How can a small helical protein grip a surface where greasy side chains lie among charges and backbone polar groups? Covering the greasy parts releases water, but any polar group buried along the way needs a new partner. Here that surface belongs to a bacterial clan AA aspartic protease.

Target: MELQGRMDENGQMWLTVTVRGMRGETTIEAMVDSGFTWALALPISIAVPLGLELVDFRPAELADGTIRHFFAFAVTVVIGDREFPTVCLVTEAGTPLLGTLFMQSLGATLTARFAENAVTLSVPDA

Starting binder: MSVDELLEMVEDLIEEYDSDNKGYLKNLLKMAEIIKDEPDPEEGEEGIKLLAQMIYYFIKLIK

The two are predicted to dock like this:
Amino acid sequence: MELQGRMDENGQMWLTVTVRGMRGETTIEAMVDSGFTWALALPISIAVPLGLELVDFRPAELADGTIRHFFAFAVTVVIGDREFPTVCLVTEAGTPLLGTLFMQSLGATLTARFAENAVTLSVPDA
Amino acid sequence: MSVDELLEMVEDLIEEYDSDNKGYLKNLLKMAEIIKDEPDPEEGEEGIKLLAQMIYYFIKLIK
């Protein structure tokens, strides 16, 4: 499977995904963040309407080396013809993020063509 | 607002909105219980802030 993403004027990469919870689903643009080691982050304004199920309260290390606990919620990410059950964290505000765990779990190849402002995501068939 | 006040709000919401929202409201209750038992006051304060905002957004949705 091969999908087209979007590169913005600052060189950030965006993918269109559908996120599904207990109450419904919605299609969003999420920023690819190679410094984000979880699969997905959603702001409250997106997460709460989905009605996500709490599944964990786990520690994670922040960039400054401190340890904080985060609530993890069950979510299904739909991208292209793939459904990917995963967990997300919920933030007070901000941009939805797709992290390195998301890419690793799909076995994805992300290609950025900066001269063309183009982003492609290649996901091998299971 | 304290975690006990938030817990009471969630309990009231569960009582009032038992139908399709009950599974989600139970998750908010679990969050409140985890926050209440959190020994680190900084983690507790961050948890309270997130929980309060999630309750607020839920109330906005059901109006």
């Amino acid at each position: 499977m091969e999908l087209q993403g979007r590169m913005d004027e600052n060189g950030q990469m965006w993918l269109t995904v559908t996120v599904r919870g207990m109450r419904g689903e919605t299609t969003i643009e999420a920023m690819v963040d190679s410094g984000f080691t979880w699969a997905l982050a959603l702001p409250i304004s997106i997460a709460v309407p989905l009605g996500l199920e709490l599944v964990d309260f786990r520690p994670a290390e922040l960039a400054d080396g401190t340890i904080r606990h985060f609530f993890a919620f069950a979510v299904t990410v739909v991208i292209g013809d793939r459904e990917f059950p995963t967990v997300c964290l919920v933030t007070e505000a901000g941009t939805p993020l797709l992290g390195t765990l998301f890419m690793q779990s799909l076995g994805a190849t992300l290609t950025a063509r900066f001269a063309e402002n183009a982003v492609t995501l290649s996901v091998p068939d299971a | 607002m304290s975690v006990d006040e938030l817990l009471e709000m969630v309990e009231d919401l569960i009582e009032e909105y038992d139908s399709d929202n009950k599974g989600y409201l139970k998750n908010l209750l679990k969050m409140a219980e985890i926050i209440k038992d959190e020994p680190d006051p900084e983690e507790g304060e961050e948890g309270i802030k997130l929980l309060a905002q999630m309750i607020y957004y839920f109330i906005k949705l059901i109006k």

Nothing here is measured: structures and binding effects all come from a model. Each variant is built on, and compared with, the best design so far. Edits always refer to binder residues.

## Variant 1: position 43

Is E43->I a gain-of-affinity substitution? E43, in helix 3, rests against target R68 and H69, hydrogen bonding to the histidine's backbone and side chain.

Prediction: No, it reduces affinity. Isoleucine touches target F57 and H69 but cannot hydrogen bond, and the greasy contact probably fails to repay that loss.

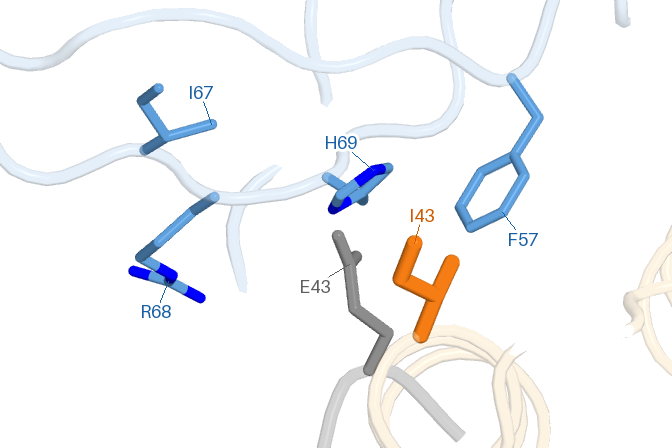
E43->I beside target F57, R68 and H69, with the old side chain gray, the new one orange and target residues blue. These views use one predicted model apiece and draw its polar contacts as dashes; the text follows the consensus of the predictions, so the two can differ.

## Variant 2: position 43

Should E43->R be avoided? It reverses the charge facing target R68 and H69.

Prediction: Yes, binding drops. Arginine reaches target F57 and H69 without hydrogen bonding, and its positive charge may sit poorly near R68.

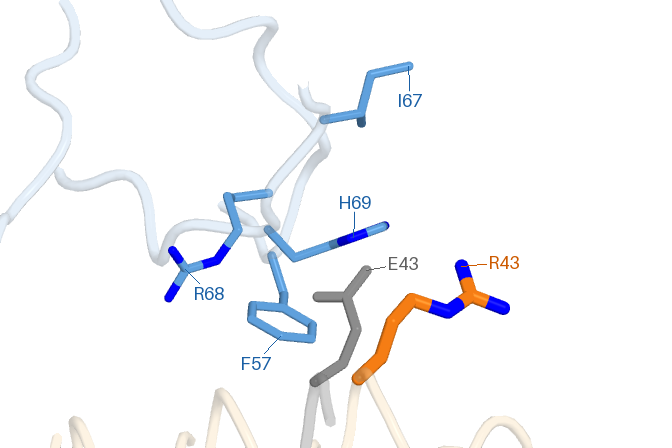
E43->R near target F57, R68 and H69.

## Variant 3: positions 43 and 54

Do E43->Q and M54->I together tighten or loosen the modelled complex? E43 bonds to target H69, while M54, in helix 3, nestles against target I44, V48 and F73.

Prediction: They loosen it greatly. Glutamine keeps only the backbone bond to H69, and the shorter isoleucine misses F73. Either loss could be responsible.

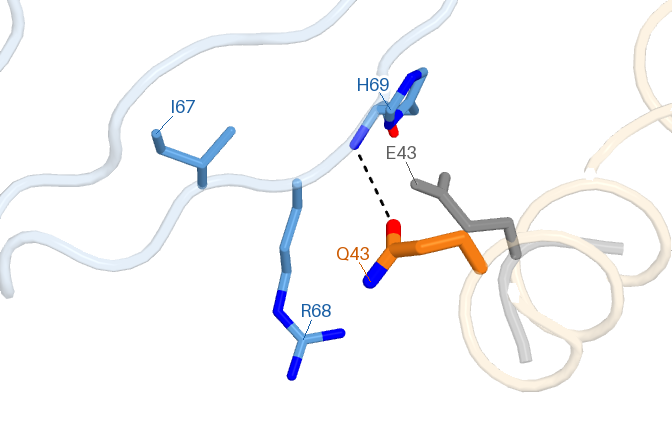
E43->Q near target I67, R68 and H69.

## Variant 4: position 27

Does N27->I raise affinity? N27, in helix 2, lies against target E53 and L54 and hydrogen bonds to the backbone of L52 and L54.

Prediction: No, affinity falls sharply, and the model cannot place the binder reliably. Isoleucine has no amide to satisfy that backbone, a plausible cause.

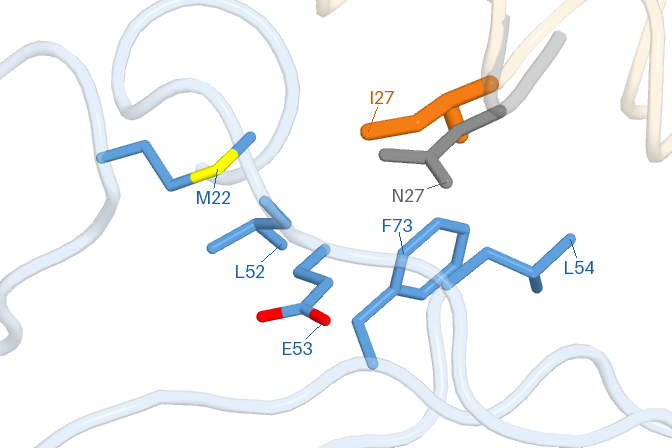
N27->I with target L52, E53 and L54.

## Variant 5: positions 38 and 42

Should the pair E38->D and E42->D be avoided? Loop residue E38 grazes target F57; E42, in helix 3, has no lasting target contact.

Prediction: Yes, binding drops. Neither aspartate holds the target, but the binder shifts: N27 loses its bonds to the target backbone while Y24 gains one. Aspartate's weaker liking for helices may contribute.

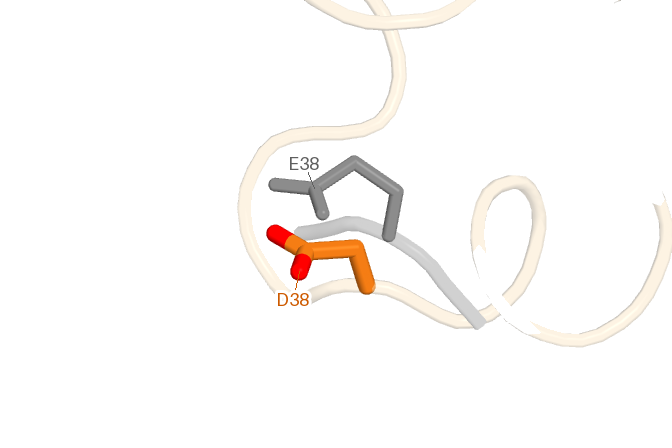
E38->D, with the old binder laid onto the new pose and no target residue close enough to draw.

## Variant 6: position 57

Does Y57->K tighten or loosen the modelled complex? Y57, in helix 3, covers target I44, S45 and V48.

Prediction: It tightens the complex, and Y57->K is carried forward. Lysine still touches I44 and V48, perhaps laying its carbon chain on them with its charge in water. The contacts alone do not explain the gain.

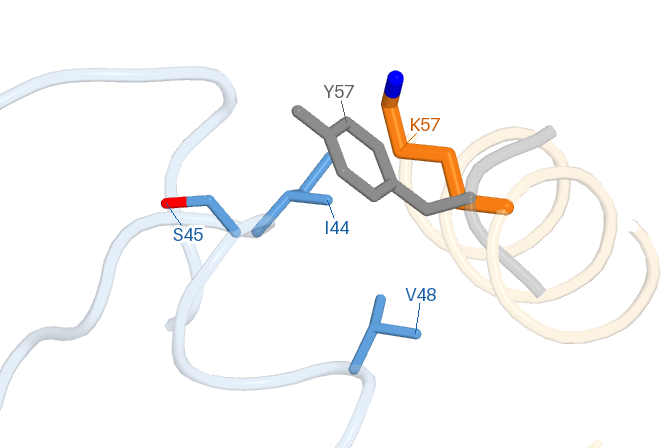
Y57->K against target I44, S45 and V48.

## Variant 7: position 47

Is G47->V a gain-of-affinity substitution? G47, in helix 3, just brushes target F71.

Prediction: No, it reduces affinity severely, leaving no trustworthy binding arrangement. A branched side chain probably has no room where glycine approaches the ring.

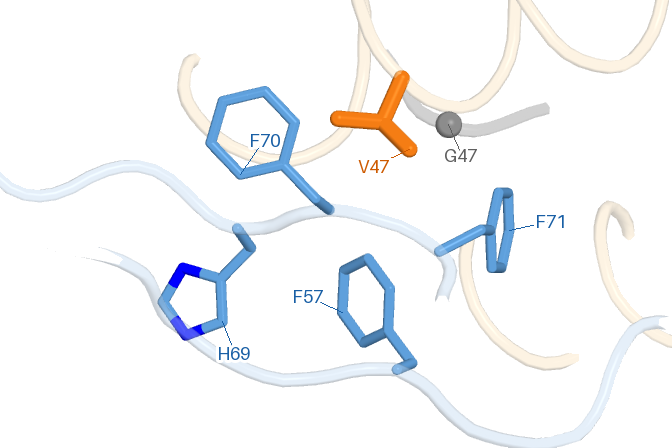
G47->V near target F57, H69 and F71.

## Variant 8: position 43

Should E43->I be avoided now that the binder carries K57? E43 still meets target R68 and bonds to H69.

Prediction: Yes, binding drops again. Isoleucine touches target F57 and H69. Binder E46 picks up a bond to the H69 backbone, apparently too little to replace those of E43.

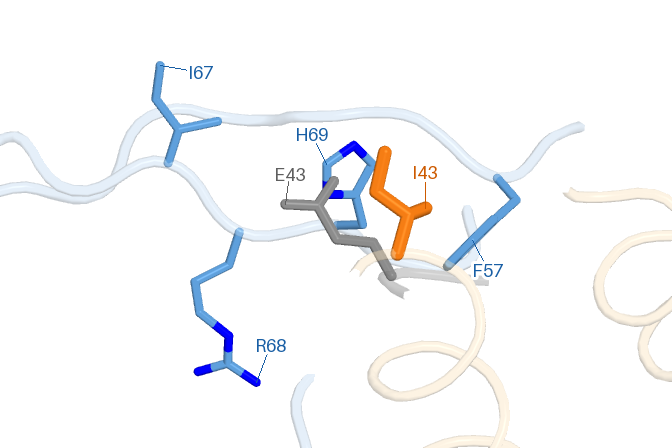
E43->I in the K57 binder, near target F57, R68 and H69.

## Variant 9: position 43

Does E43->Y tighten or loosen the modelled complex? A ring replaces the carboxylate that meets target R68 and H69.

Prediction: It loosens it considerably. Tyrosine only leans on H69, its hydroxyl presumably misplaced for making glutamate's bonds.

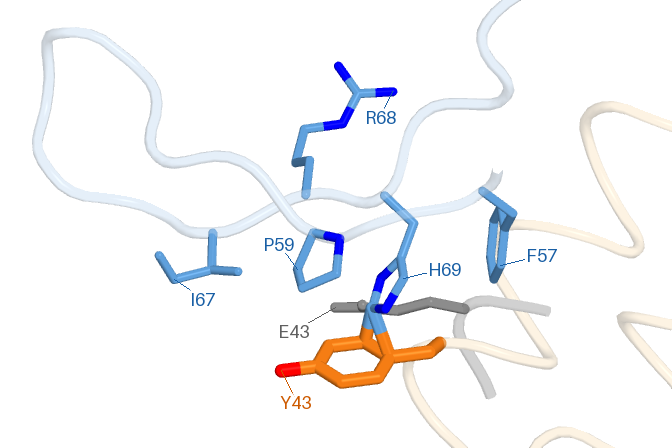
E43->Y near target F57, R68 and H69.

## Variant 10: positions 44 and 53

Do G44->I and Q53->K together raise affinity? In helix 3, G44 has no stable target contact, while Q53 touches target I44 and hydrogen bonds to target E92.

Prediction: No, affinity is essentially unchanged, and neither edit is kept. Lysine forms a salt bridge with E92, and the new isoleucine stays clear of the target. The edits may each be neutral or may cancel.

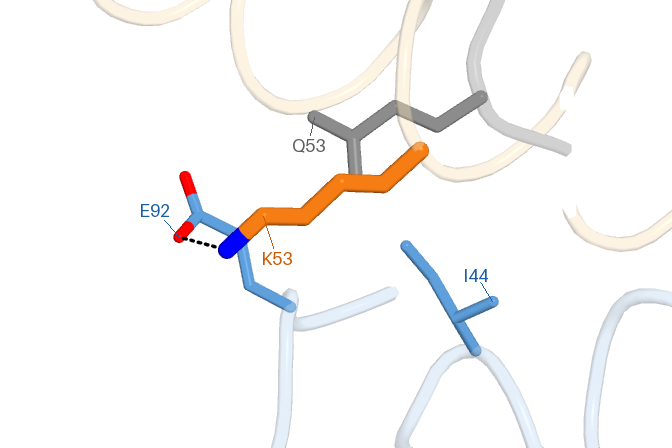
Q53->K beside target I44 and E92.

## Variant 11: position 43

Should E43->M be avoided? Methionine offers a flexible, uncharged chain where glutamate touches target R68 and bonds to H69.

Prediction: Yes, binding drops steeply. Methionine touches only H69 and makes no hydrogen bond, suggesting that reach cannot substitute for the carboxylate.

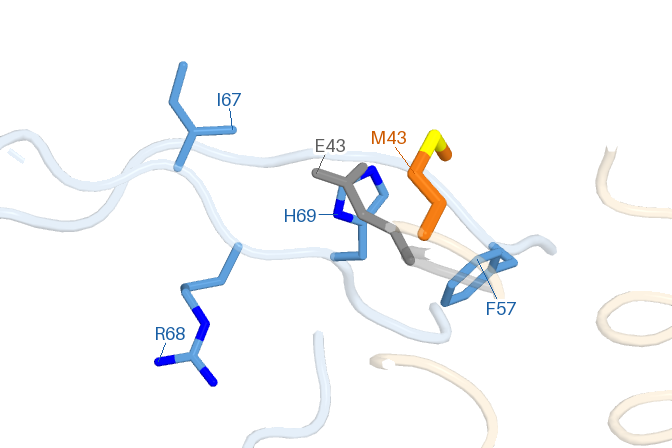
E43->M near target F57, R68 and H69.

## Variant 12: position 24

Does Y24->F tighten or loosen the modelled complex? Y24, in helix 2, sits against target G51.

Prediction: It loosens it markedly. Phenylalanine keeps G51 and adds target V48, so the contacts give no explanation. The only chemical difference is the missing hydroxyl.

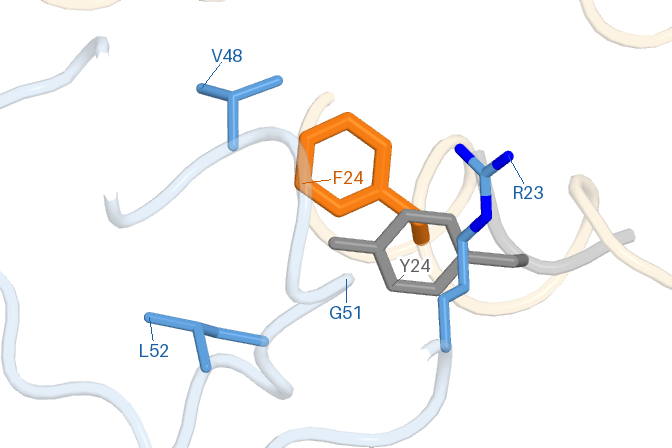
Y24->F near target V48, G51 and L52.

## Variant 13: positions 34 and 53

Are I34->V and Q53->K a gain-of-affinity pair? I34, in helix 2, now has no persistent target contact; Q53 touches target I44 and bonds to E92.

Prediction: Yes, affinity improves, and both edits are carried forward. Lysine leaves I44 and forms a salt bridge with E92. Valine stays off the target, but binder I35 gains target D56, and binder P39 gains target F57 and H69. The smaller residue may let its neighbours settle, though neither edit is tested alone.

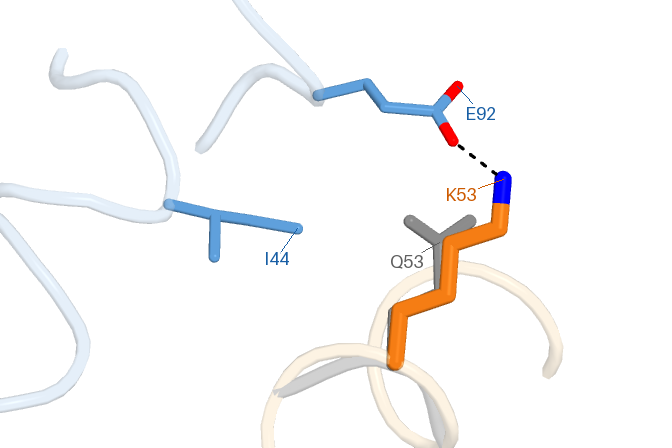
Q53->K, made alongside I34->V, with target I44 and E92.

## Variant 14: position 50

Should L50->V be avoided? L50, in helix 3, presses on target I44 and V90.

Prediction: Yes, binding drops. Valine keeps both partners, but binder E43 loses touch with target F57 and R68. The shorter side chain may fill the space less well and alter how the helix sits.

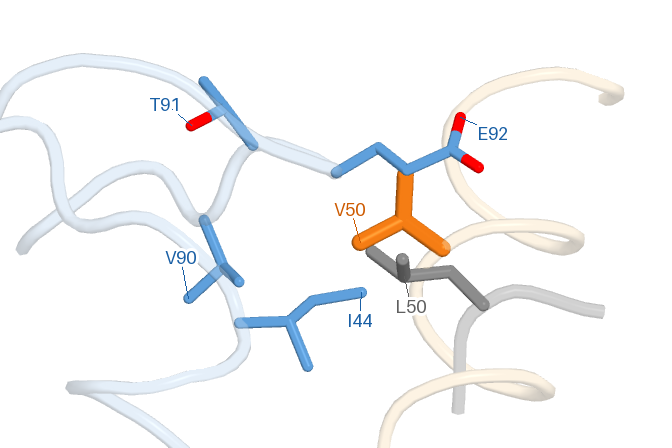
L50->V beside target I44 and V90.

## Variant 15: positions 24 and 43

Do Y24->F and E43->I together tighten or loosen the modelled complex? Y24 now touches target M22, G51 and L52, bonding to the L52 backbone. E43 touches target F57 and R68 and bonds to H69.

Prediction: They loosen it drastically, and the binder's placement becomes uncertain. Each edit was already unfavourable alone, and together they probably remove polar anchors from two separate patches.

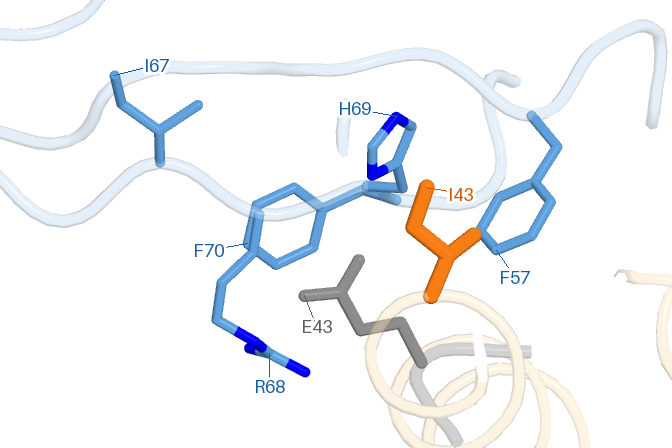
E43->I near target F57, R68 and H69, with the variant laid onto the earlier design's pose.

## Variant 16: positions 49 and 61

Do K49->R and L61->D together raise affinity? Neither helix 3 residue now makes regular contact with the target.

Prediction: No, affinity stays about level, and the pair is not kept. Both replacements also stay off the target, which may explain the tolerance. A new salt bridge from binder E46 to target R68 brings no net benefit.

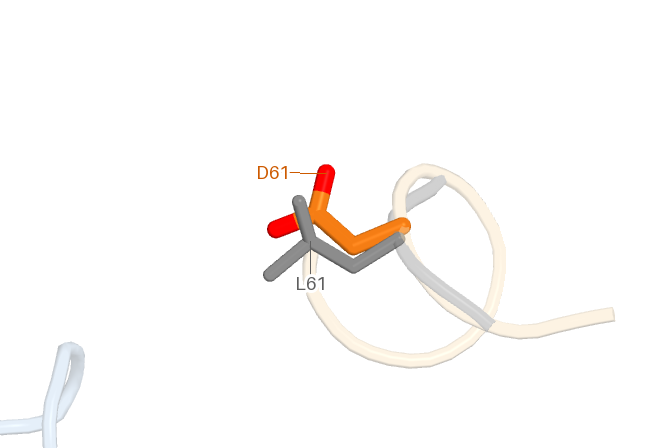
L61->D, with no target residue close enough to draw.

## Variant 17: position 38

Should E38->M be avoided? This loop glutamate only skims target F57.

Prediction: Yes, binding drops a long way. Methionine settles on target F57 and F71, but the binder shifts and Y24 loses its bond to target L52. The local gain seems to cost a better fit elsewhere.

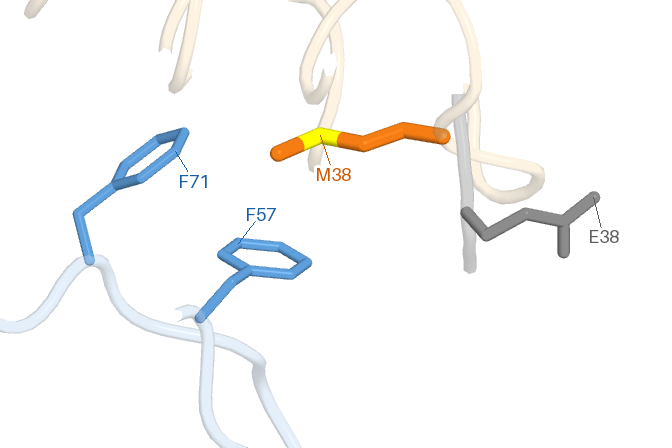
E38->M with target F57 and F71, the old binder laid onto the new pose.

## Variant 18: position 23

Does G23->R tighten or loosen the modelled complex? G23, in helix 2, has no consistent target contact.

Prediction: It loosens it substantially. Arginine touches target M22 and forms a salt bridge with target E53, yet Y24 loses its bond to target L52 and binder L28 leaves E53. The added bulk may unseat this part of the helix.

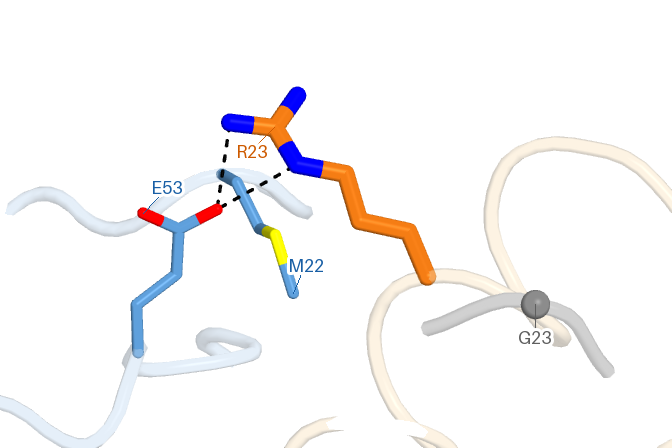
G23->R beside target M22 and E53.

## Variant 19: position 47

Is G47->A a gain-of-affinity substitution? It adds just a methyl group where glycine grazes target F71.

Prediction: No, it reduces affinity, though less than valine did. Alanine touches target F57 and F71, while binder E43 loses F57. Even a methyl appears to crowd this spot.

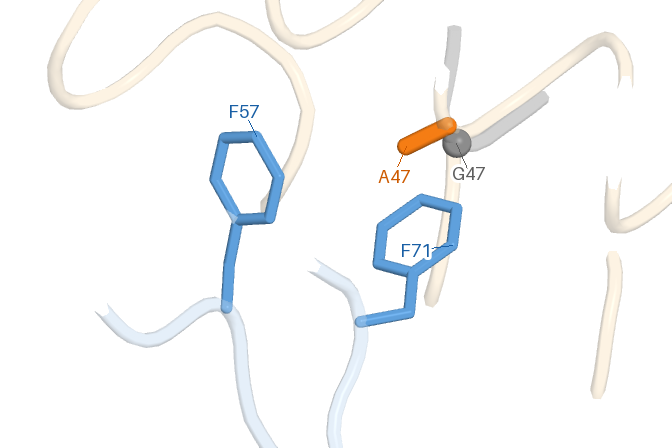
G47->A against target F57 and F71.

## What does this target want?

The best design overall is variant 13, carrying I34->V, Q53->K and Y57->K. It is predicted to bind far better than the starting binder, with a confidently modelled interface.

Final binder: MSVDELLEMVEDLIEEYDSDNKGYLKNLLKMAEVIKDEPDPEEGEEGIKLLAKMIYKFIKLIK

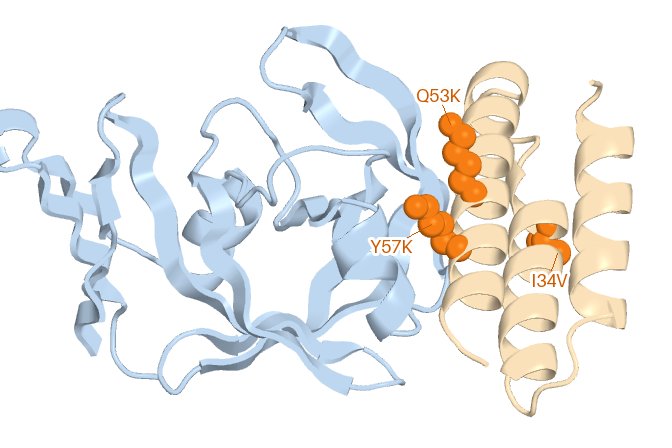
The final complex, with the target pale blue, the binder pale orange and side chains that differ from the start as orange spheres.

The predictions favor a greasy centre with well-placed polar anchors. Binder L50 and M54 cover the target patch around I44 and V90, while binder I35 meets target L54, F57 and F71. Leucine is favored over valine at 50.

For anchors, the model prefers glutamate at binder position 43, bonding to target H69, and tyrosine at 24, beside the target L52 backbone. It also favors lysine at 57 over target I44, and lysine at 53 facing target E92 when paired with valine at 34. Positions 23 and 47 do best as glycine among the residues tried.

The predictions argue against swapping polar groups at 24, 27 or 43 for greasy ones, crowding the glycines, or changing E38 to methionine. A new contact or salt bridge is no guarantee of better predicted binding, especially when it disturbs the existing fit.